# Tuning a minibinder against Glutaredoxin-3

The target, Glutaredoxin-3 from Enterobacterales: MANIEIYTKATCPFCHRAKALLNSKGAAFSEIAIDGDNVKREAMIARSGRTTVPQIFIDGPTYWRL

The starting 79-residue minibinder: DSYHTYSEEVLMHKQQFDKDGNLRGEVIIKRIEEDGKPYLQADLDFDDPNNPEAVSLMDDALEKFLEAAETGDYSILQQ

Computed backbone of the complex, before any changes:
């Protein structure tokens, strides 16, 4: 299973729906809630170039550059 | 010349408009390569959670996103 990360806010209906769909497929994921957390929000923006949620990332090949 | 490298390829870009031509939803799925490391990103931007067309587009896009990641076949995102 690929490593899945989802950035969310508490008042984000499509975030809730994305999580529900991931759960229905049995896909494990890490949720990164950005509410009140500027460090996490800035990290999302740096990775995505976007300021909105949801943002969903799936890591590529299993080997990772150290 | 910077040591940081970044490139992106848009694999899916779908937009949903209402009958009056207003943009109501947008899906962008990208393959990103950053410092030699590939990954996928999905940006799901919709304004009406009660719009069944928006929900259907998001569900379809997210299902294809997961399938592409699992199989490594990204062509499903471009259909």
């Amino acid at each position: 299973m690929a490593n899945i990360e989802i950035y969310t806010k508490a008042t984000c209906p499509f975030c809730h729906r994305a999580k529900a769909l991931l759960n229905s497929k049995g896909a494990a994921f890490s949720e990164i809630a950005i509410d009140g957390d500027n460090v996490k929000r800035e990290a999302m923006i740096a990775r995505s170039g976007r300021t909105t949620v949801p943002q969903i990332f799936i890591d590529g090949p299993t080997y990772w550059r150290l | 010349d910077s040591y940081h490298t970044y490139s992106e390829e848009v694999l899916m870009h779908k937009q949903q408009f209402d009958k009056d031509g207003n943009l109501r939803g947008e899906v962008i799925i990208k393959r990103i390569e950053e410092d030699g490391k590939p990954y996928l990103q999905a940006d799901l931007d919709f304004d009406d959670p009660n719009n069944p067309e928006a929900v259907s587009l998001m569900d379809d896009a997210l299902e294809k996103f997961l399938e592409a990641a699992e199989t490594g076949d990204y062509s499903i995102l471009q259909q």

The binder's third strand pairs with a target strand through backbone hydrogen bonds to target Ile56, Ile58 and the adjoining Gly60. Its first helix lies against the target helix carrying Phe14, Arg17, Ala18, Leu21, Leu22 and Lys25. All structures and outcomes here come from computer prediction, not from laboratory measurement.

Each mutant is built on and compared with the baseline, the best design so far. Target residues are marked as such; all others belong to the binder.

## The paired strand, the helix and the loop between

What happens when p.Ile32Val, p.Ala42Ile and p.Leu66Met come together?

Prediction: The mutant ranks lower. Val32 gives up a faint contact with target Arg47. Ile42 keeps its backbone bond to target Ile56 and adds packing there, while Met66 reaches target Lys25 as well as Leu22. Glu63, however, leaves target Leu21, so the new side chains may disturb the helix's seating.

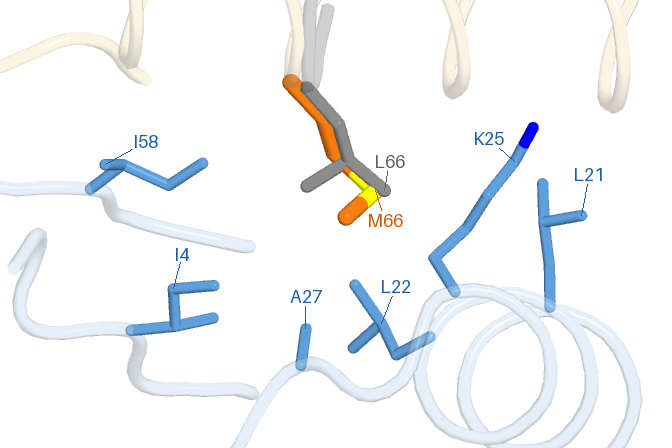
The p.Leu66Met site, with the old side chain gray, the new one orange and target residues, including Leu22 and Lys25, blue. The close-ups each come from a single predicted structure, whose polar contacts are dashed; the discussion ignores those that don't recur across predictions.

How does p.Tyr39Val fare?

Prediction: It ranks about level and is not kept. Tyrosine rests on target Phe57 and Asp59, valine only on Phe57. New contacts may compensate: Ile32 meets target Phe57, and Glu34 forms a salt bridge with target Arg47.

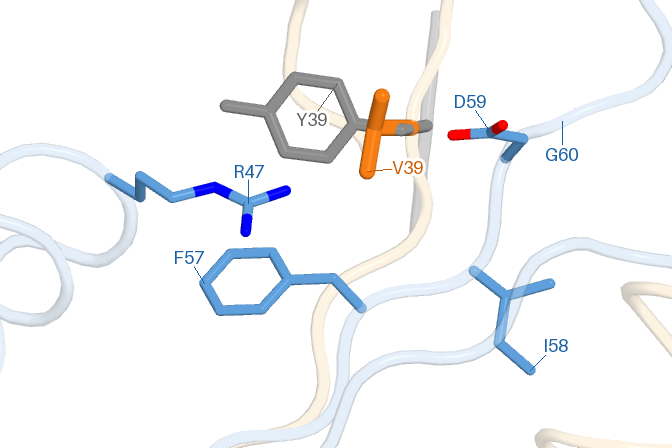
The p.Tyr39Val site with target Arg47, Phe57 and Asp59.

What does p.Asp48Val do in the loop?

Prediction: It is predicted to diminish binding sharply. Either residue only grazes target Phe14. Elsewhere, Leu44 gains a backbone bond to target Pro54 and Met58 loses target Ala18. These shifts hardly explain the drop; perhaps a small polar side chain supports a loop shape that branched valine disfavors.

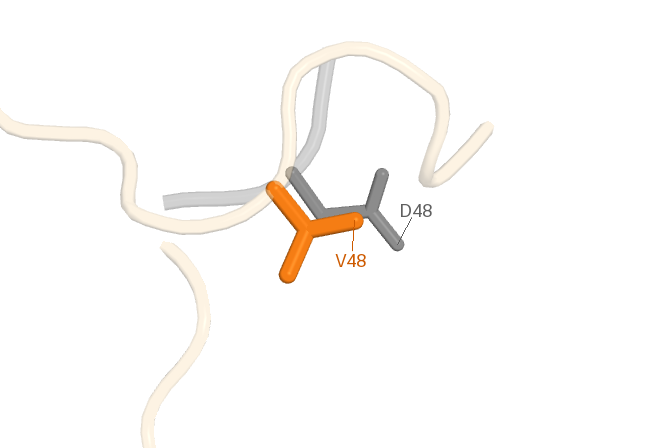
The p.Asp48Val site, with no target residue near enough to draw.

## Along the first helix

What follows from p.Met58His?

Prediction: This mutant ranks higher and becomes the baseline. Histidine touches target Phe14, Arg17 and Ala18, just as methionine does. A compact, more polar side chain may better suit this spot, where an aromatic ring and a charged group meet.

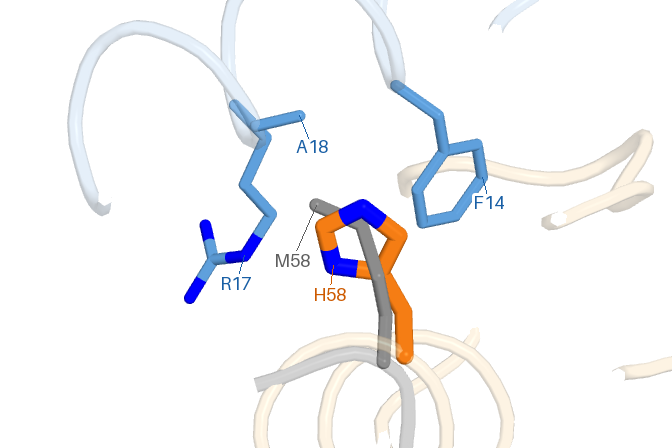
The p.Met58His site with target Phe14, Arg17 and Ala18.

How does p.Leu66Arg compare?

Prediction: It ranks lower. Arginine keeps target Leu22 and extends to target Lys25 and Ala27, but Leu62 loses target Ile56. Placing a positive charge beside a leucine and a lysine may cost more than the added reach returns.

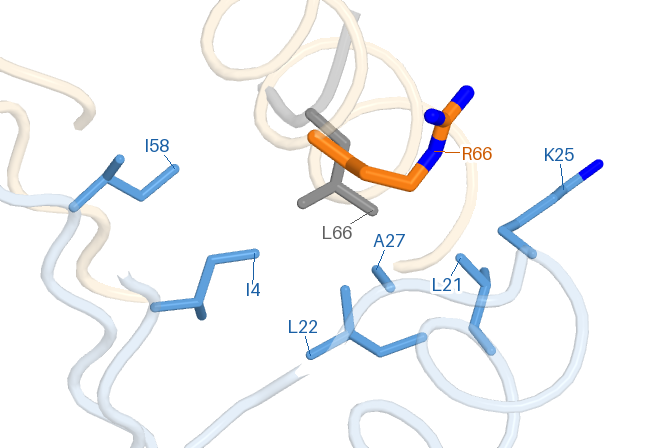
The p.Leu66Arg site with target Leu22, Lys25 and Ala27.

What about arginine elsewhere on the helix, through p.Ser56Arg?

Prediction: Modelled binding is essentially unchanged, and serine stays. Neither side chain holds a lasting contact with the target, which probably explains the indifference.

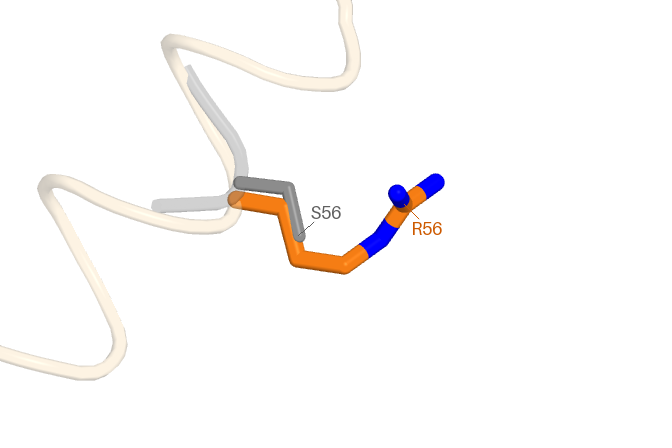
The p.Ser56Arg site, with no target residue in drawing range.

## Along the third strand

What comes of combining p.Leu40Phe, p.Leu44Val and p.Asp45Leu?

Prediction: The mutant ranks far lower. Phe40 retains the backbone bond to target Ile58 but leans on target Gly60 instead of Trp64. Positions 44 and 45 still meet target Pro54 and Thr52, respectively, while Asp59 loses target Leu21. Altered shapes and a lost charge may spoil the fit, though no single substitution can be blamed.

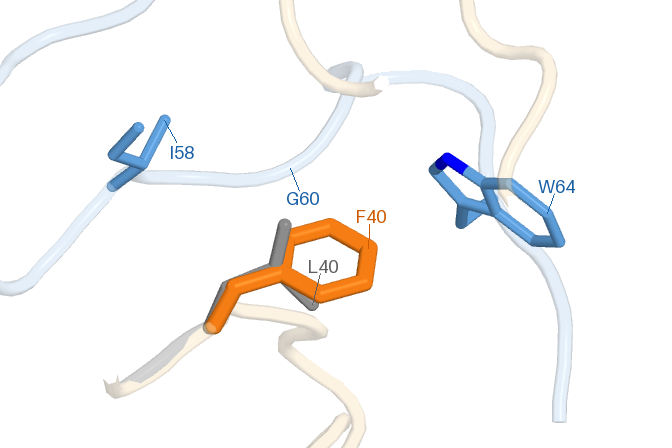
The p.Leu40Phe site with target Ile58, Gly60 and Trp64.

And p.Leu40Lys with p.Asp45Ser and p.Phe65Arg?

Prediction: The trio is predicted to diminish binding greatly. Position 40 loses its backbone bond to target Ile58 and its packing on target Trp64, and position 45 lets go of target Thr52. Arg65 keeps target Ile58 but not Ile56, while Ala69 parts from target Ile58. Two new charges probably sit poorly on this hydrophobic patch.

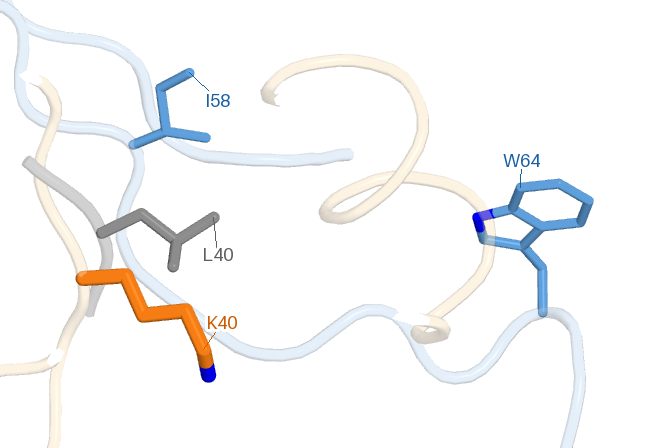
The p.Leu40Lys site with target Ile58 and Trp64.

Where does p.Gln41His land?

Prediction: It is predicted to boost binding and joins His58 in the baseline. Like glutamine, histidine lies against target Ser48 and Phe57 and hydrogen-bonds to target Gln55. Its less flexible ring may hold that arrangement more readily, even though Leu62 loses target Ile56.

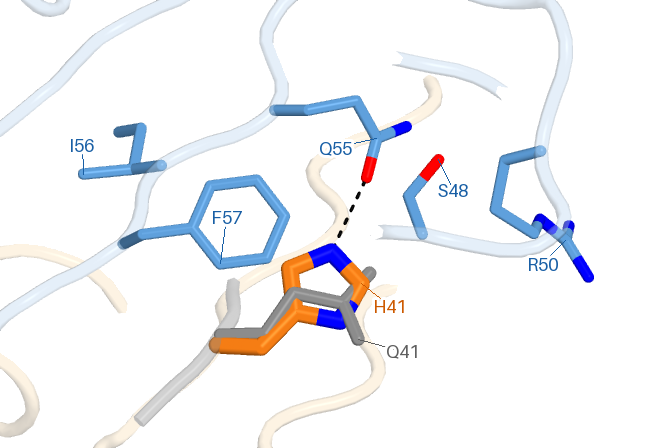
The p.Gln41His site with target Ser48, Gln55 and Phe57.

What is the effect of p.Tyr39Ile, p.Asp45Glu and p.Glu63Arg?

Prediction: Together they rank lower. Ile39 retains target Phe57 and Asp59, and Glu45 trades target Thr52 for a salt bridge with target Arg50. Ile32 and Glu34 also gain contacts. Arg63 still lies on target Leu21 and Lys25, where repulsion from the lysine might outweigh those gains.

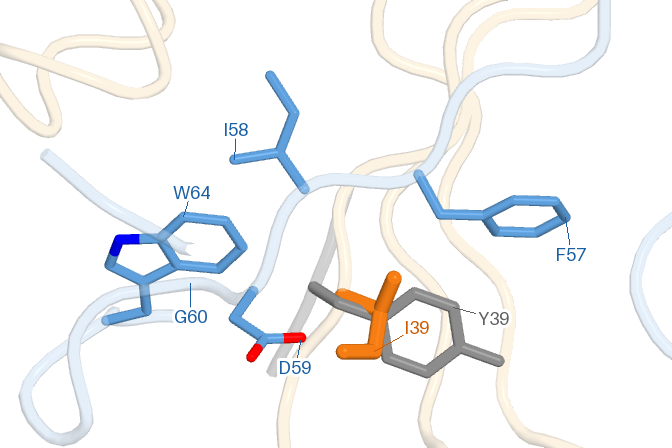
The p.Tyr39Ile site with target Phe57 and Asp59.

## The hydrophobic center and its rim

How does the design respond to p.Ala42Tyr, p.His58Asp and p.Leu62Trp?

Prediction: It ranks far lower. The binder can no longer be placed reliably, so its new contacts are unknown. In the baseline, Ala42 pairs with target Ile56, and His58 and Leu62 both meet target Ala18. Two bulky rings and a charge may be more than this space can accept.

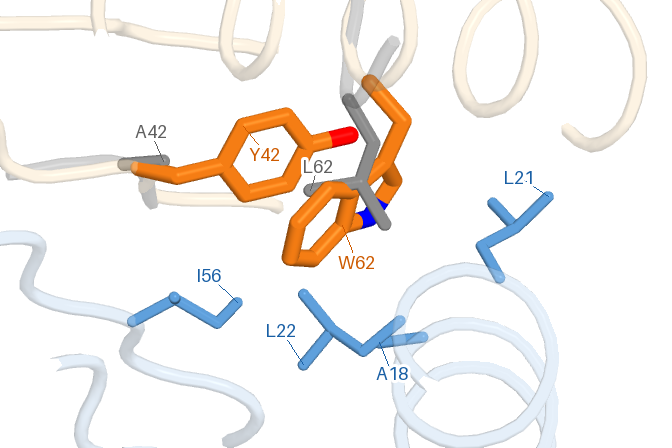
The p.Leu62Trp and p.Ala42Tyr sites with target Ala18, Leu21, Leu22 and Ile56.

What does p.Phe65Met do on its own?

Prediction: It is predicted to diminish binding. Methionine touches the same target residues, Ile56 and Ile58. Tyr39 loses target Phe57, while Ile32, Glu34 and Leu62 gain contacts. The cause is unclear, though with these neighbors a ring may cover the isoleucines better than a flexible chain.

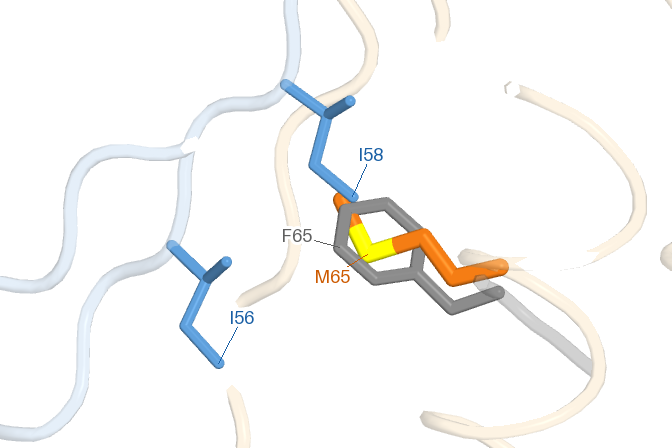
The p.Phe65Met site with target Ile56 and Ile58.

Back in the loop, how does p.Asp48Asn fare?

Prediction: The rank holds about steady, and aspartate stays. Asparagine likewise only brushes target Phe14, though Pro38 loses its backbone bond to target Gly60. Set beside valine, this suggests that a small polar shape matters more here than charge.

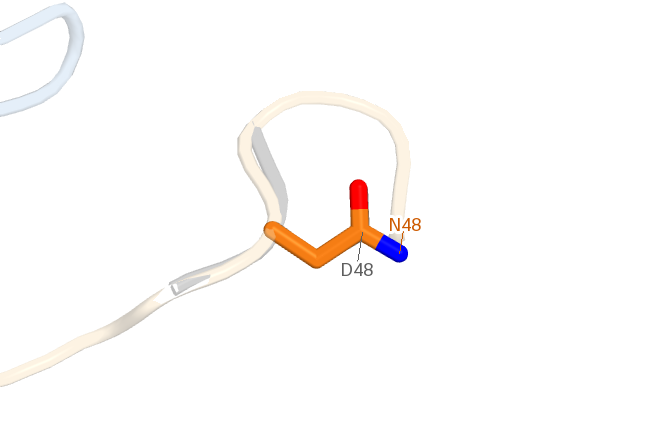
The p.Asp48Asn site, with no target residue close enough to show.

What if p.Ser56Arg, p.His58Ser and p.Phe65Met are combined?

Prediction: The mutant roughly ties with the baseline and is not kept. Arg56 stays clear of the target, Ser58 retains only target Phe14, and Met65 still meets target Ile56 and Ile58. Val55 loses target Phe14, but Leu44 and Leu62 gain target Ile56, and Leu62 also reaches target Leu22. This repacking may offset the cost Met65 carries alone.

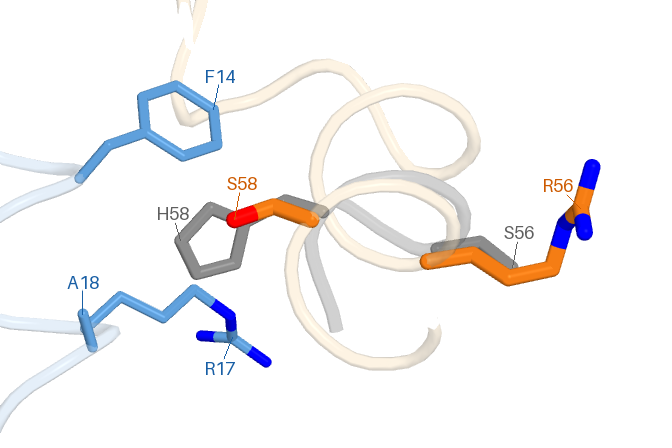
The p.His58Ser and p.Ser56Arg sites with target Phe14, Arg17 and Ala18.

Where do p.Asp48Met, p.Pro49Met and p.Ala69Tyr leave the design?

Prediction: They are predicted to diminish binding substantially. Met48 settles on target Pro13 and Phe14 as position 49 releases them, and Tyr69 reaches beyond target Ile58 to target Ala2 and Pro61. Among other shifts, Leu44 loses target Pro54. Removing both aspartate and rigid proline may unsettle the loop, although tyrosine could contribute too.

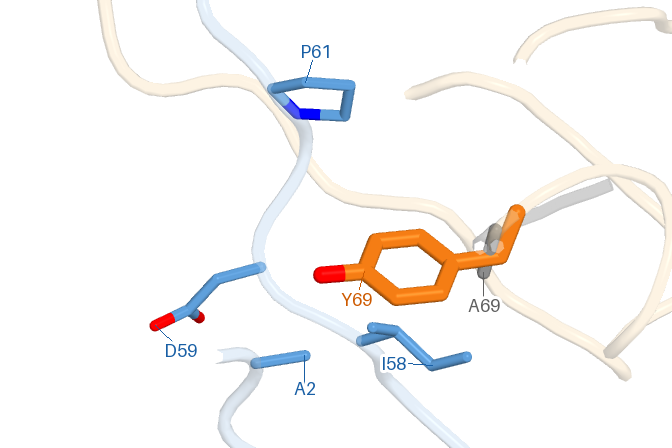
The p.Ala69Tyr site with target Ala2, Ile58 and Pro61.

How does p.Ser56Lys compare?

Prediction: It ranks about the same and is set aside. Like serine and arginine, lysine finds no stable target partner here, consistent with a position facing solvent.

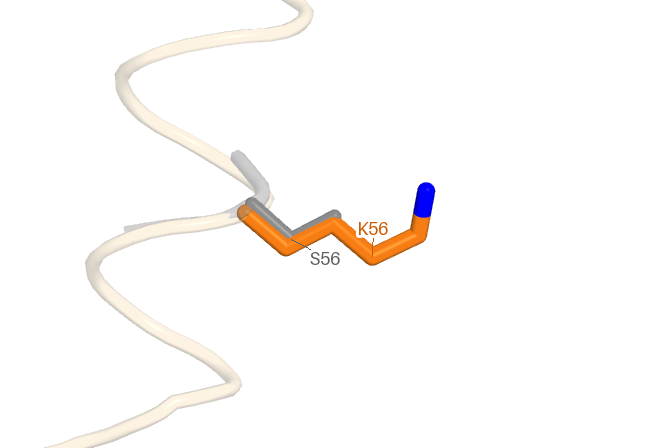
The p.Ser56Lys site, with no target residue near enough to appear.

What results from p.Lys37Glu, p.Ala42Val and p.His58Tyr?

Prediction: The combination ranks much lower. Position 37 remains out of steady contact, and Val42 keeps its backbone bond to target Ile56. Tyr58 retains histidine's partners and adds a hydrogen bond to the backbone of target Phe14. Yet Pro38 loses its bond to target Gly60 and Asp59 leaves target Leu21, so extra bulk at 42 or 58 may shift the binder.

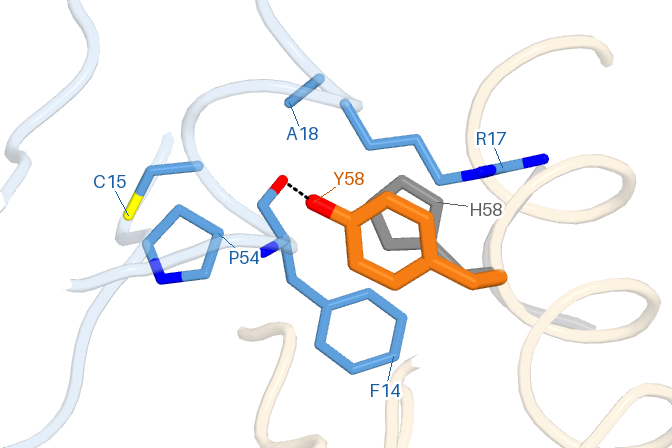
The p.His58Tyr site with target Phe14, Arg17 and Ala18.

What do p.Asp1Ser, p.Ala54Leu and p.Glu63Ala do together?

Prediction: They are predicted to boost binding, and all three enter the baseline. Position 1 has no lasting target contact either way. Leu54 newly grazes target Phe14, while Ala63 only skims target Leu21 and Lys25, where glutamate packs. These light contacts do not explain the gain, and no substitution can take sole credit.

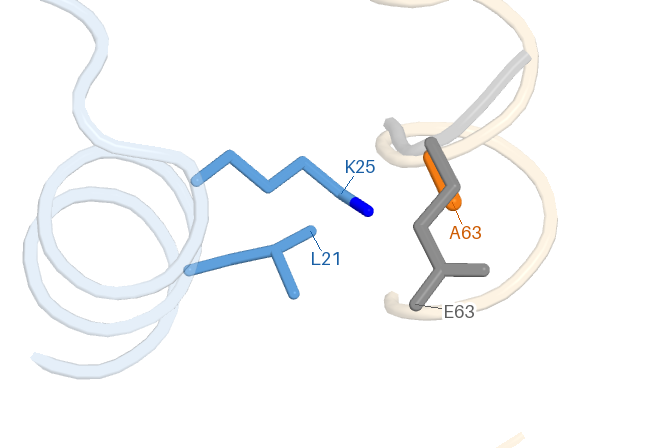
The p.Glu63Ala site with target Leu21 and Lys25.

## The whole interface

The best design ranks far higher than the start and carries p.Asp1Ser, p.Gln41His, p.Ala54Leu, p.Met58His and p.Glu63Ala.

Its sequence: SSYHTYSEEVLMHKQQFDKDGNLRGEVIIKRIEEDGKPYLHADLDFDDPNNPELVSLHDDALAKFLEAAETGDYSILQQ

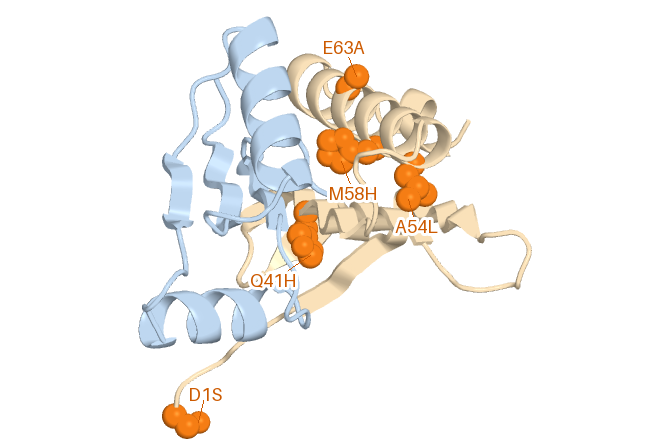
The final complex, with the target pale blue, the binder pale orange and side chains that differ from the start as orange spheres.

The predictions favor a strand whose positions 38, 40 and 42 bond to the backbone of target Gly60, Ile58 and Ile56. Along it, they favor Leu40 against target Trp64 and His41 against target Gln55 and Phe57, with acidic residues at 43 and 45 meeting target Arg50.

On the helix, they favor compact, polar His58 beside target Phe14 and Arg17, with Asp59 bridging to that arginine. Hydrophobic Leu62, Phe65 and Leu66 cover target Leu21, Leu22, Ile56 and Ile58. The loop does best with aspartate or asparagine at 48 and Pro49 retained, while position 56 tolerates a positive charge.

The predictions argue against valine at 48 and arginine at 66. With less certainty, because those substitutions come in groups, they also discourage bulk at 42 and 62 and positive charges at 40 and 65.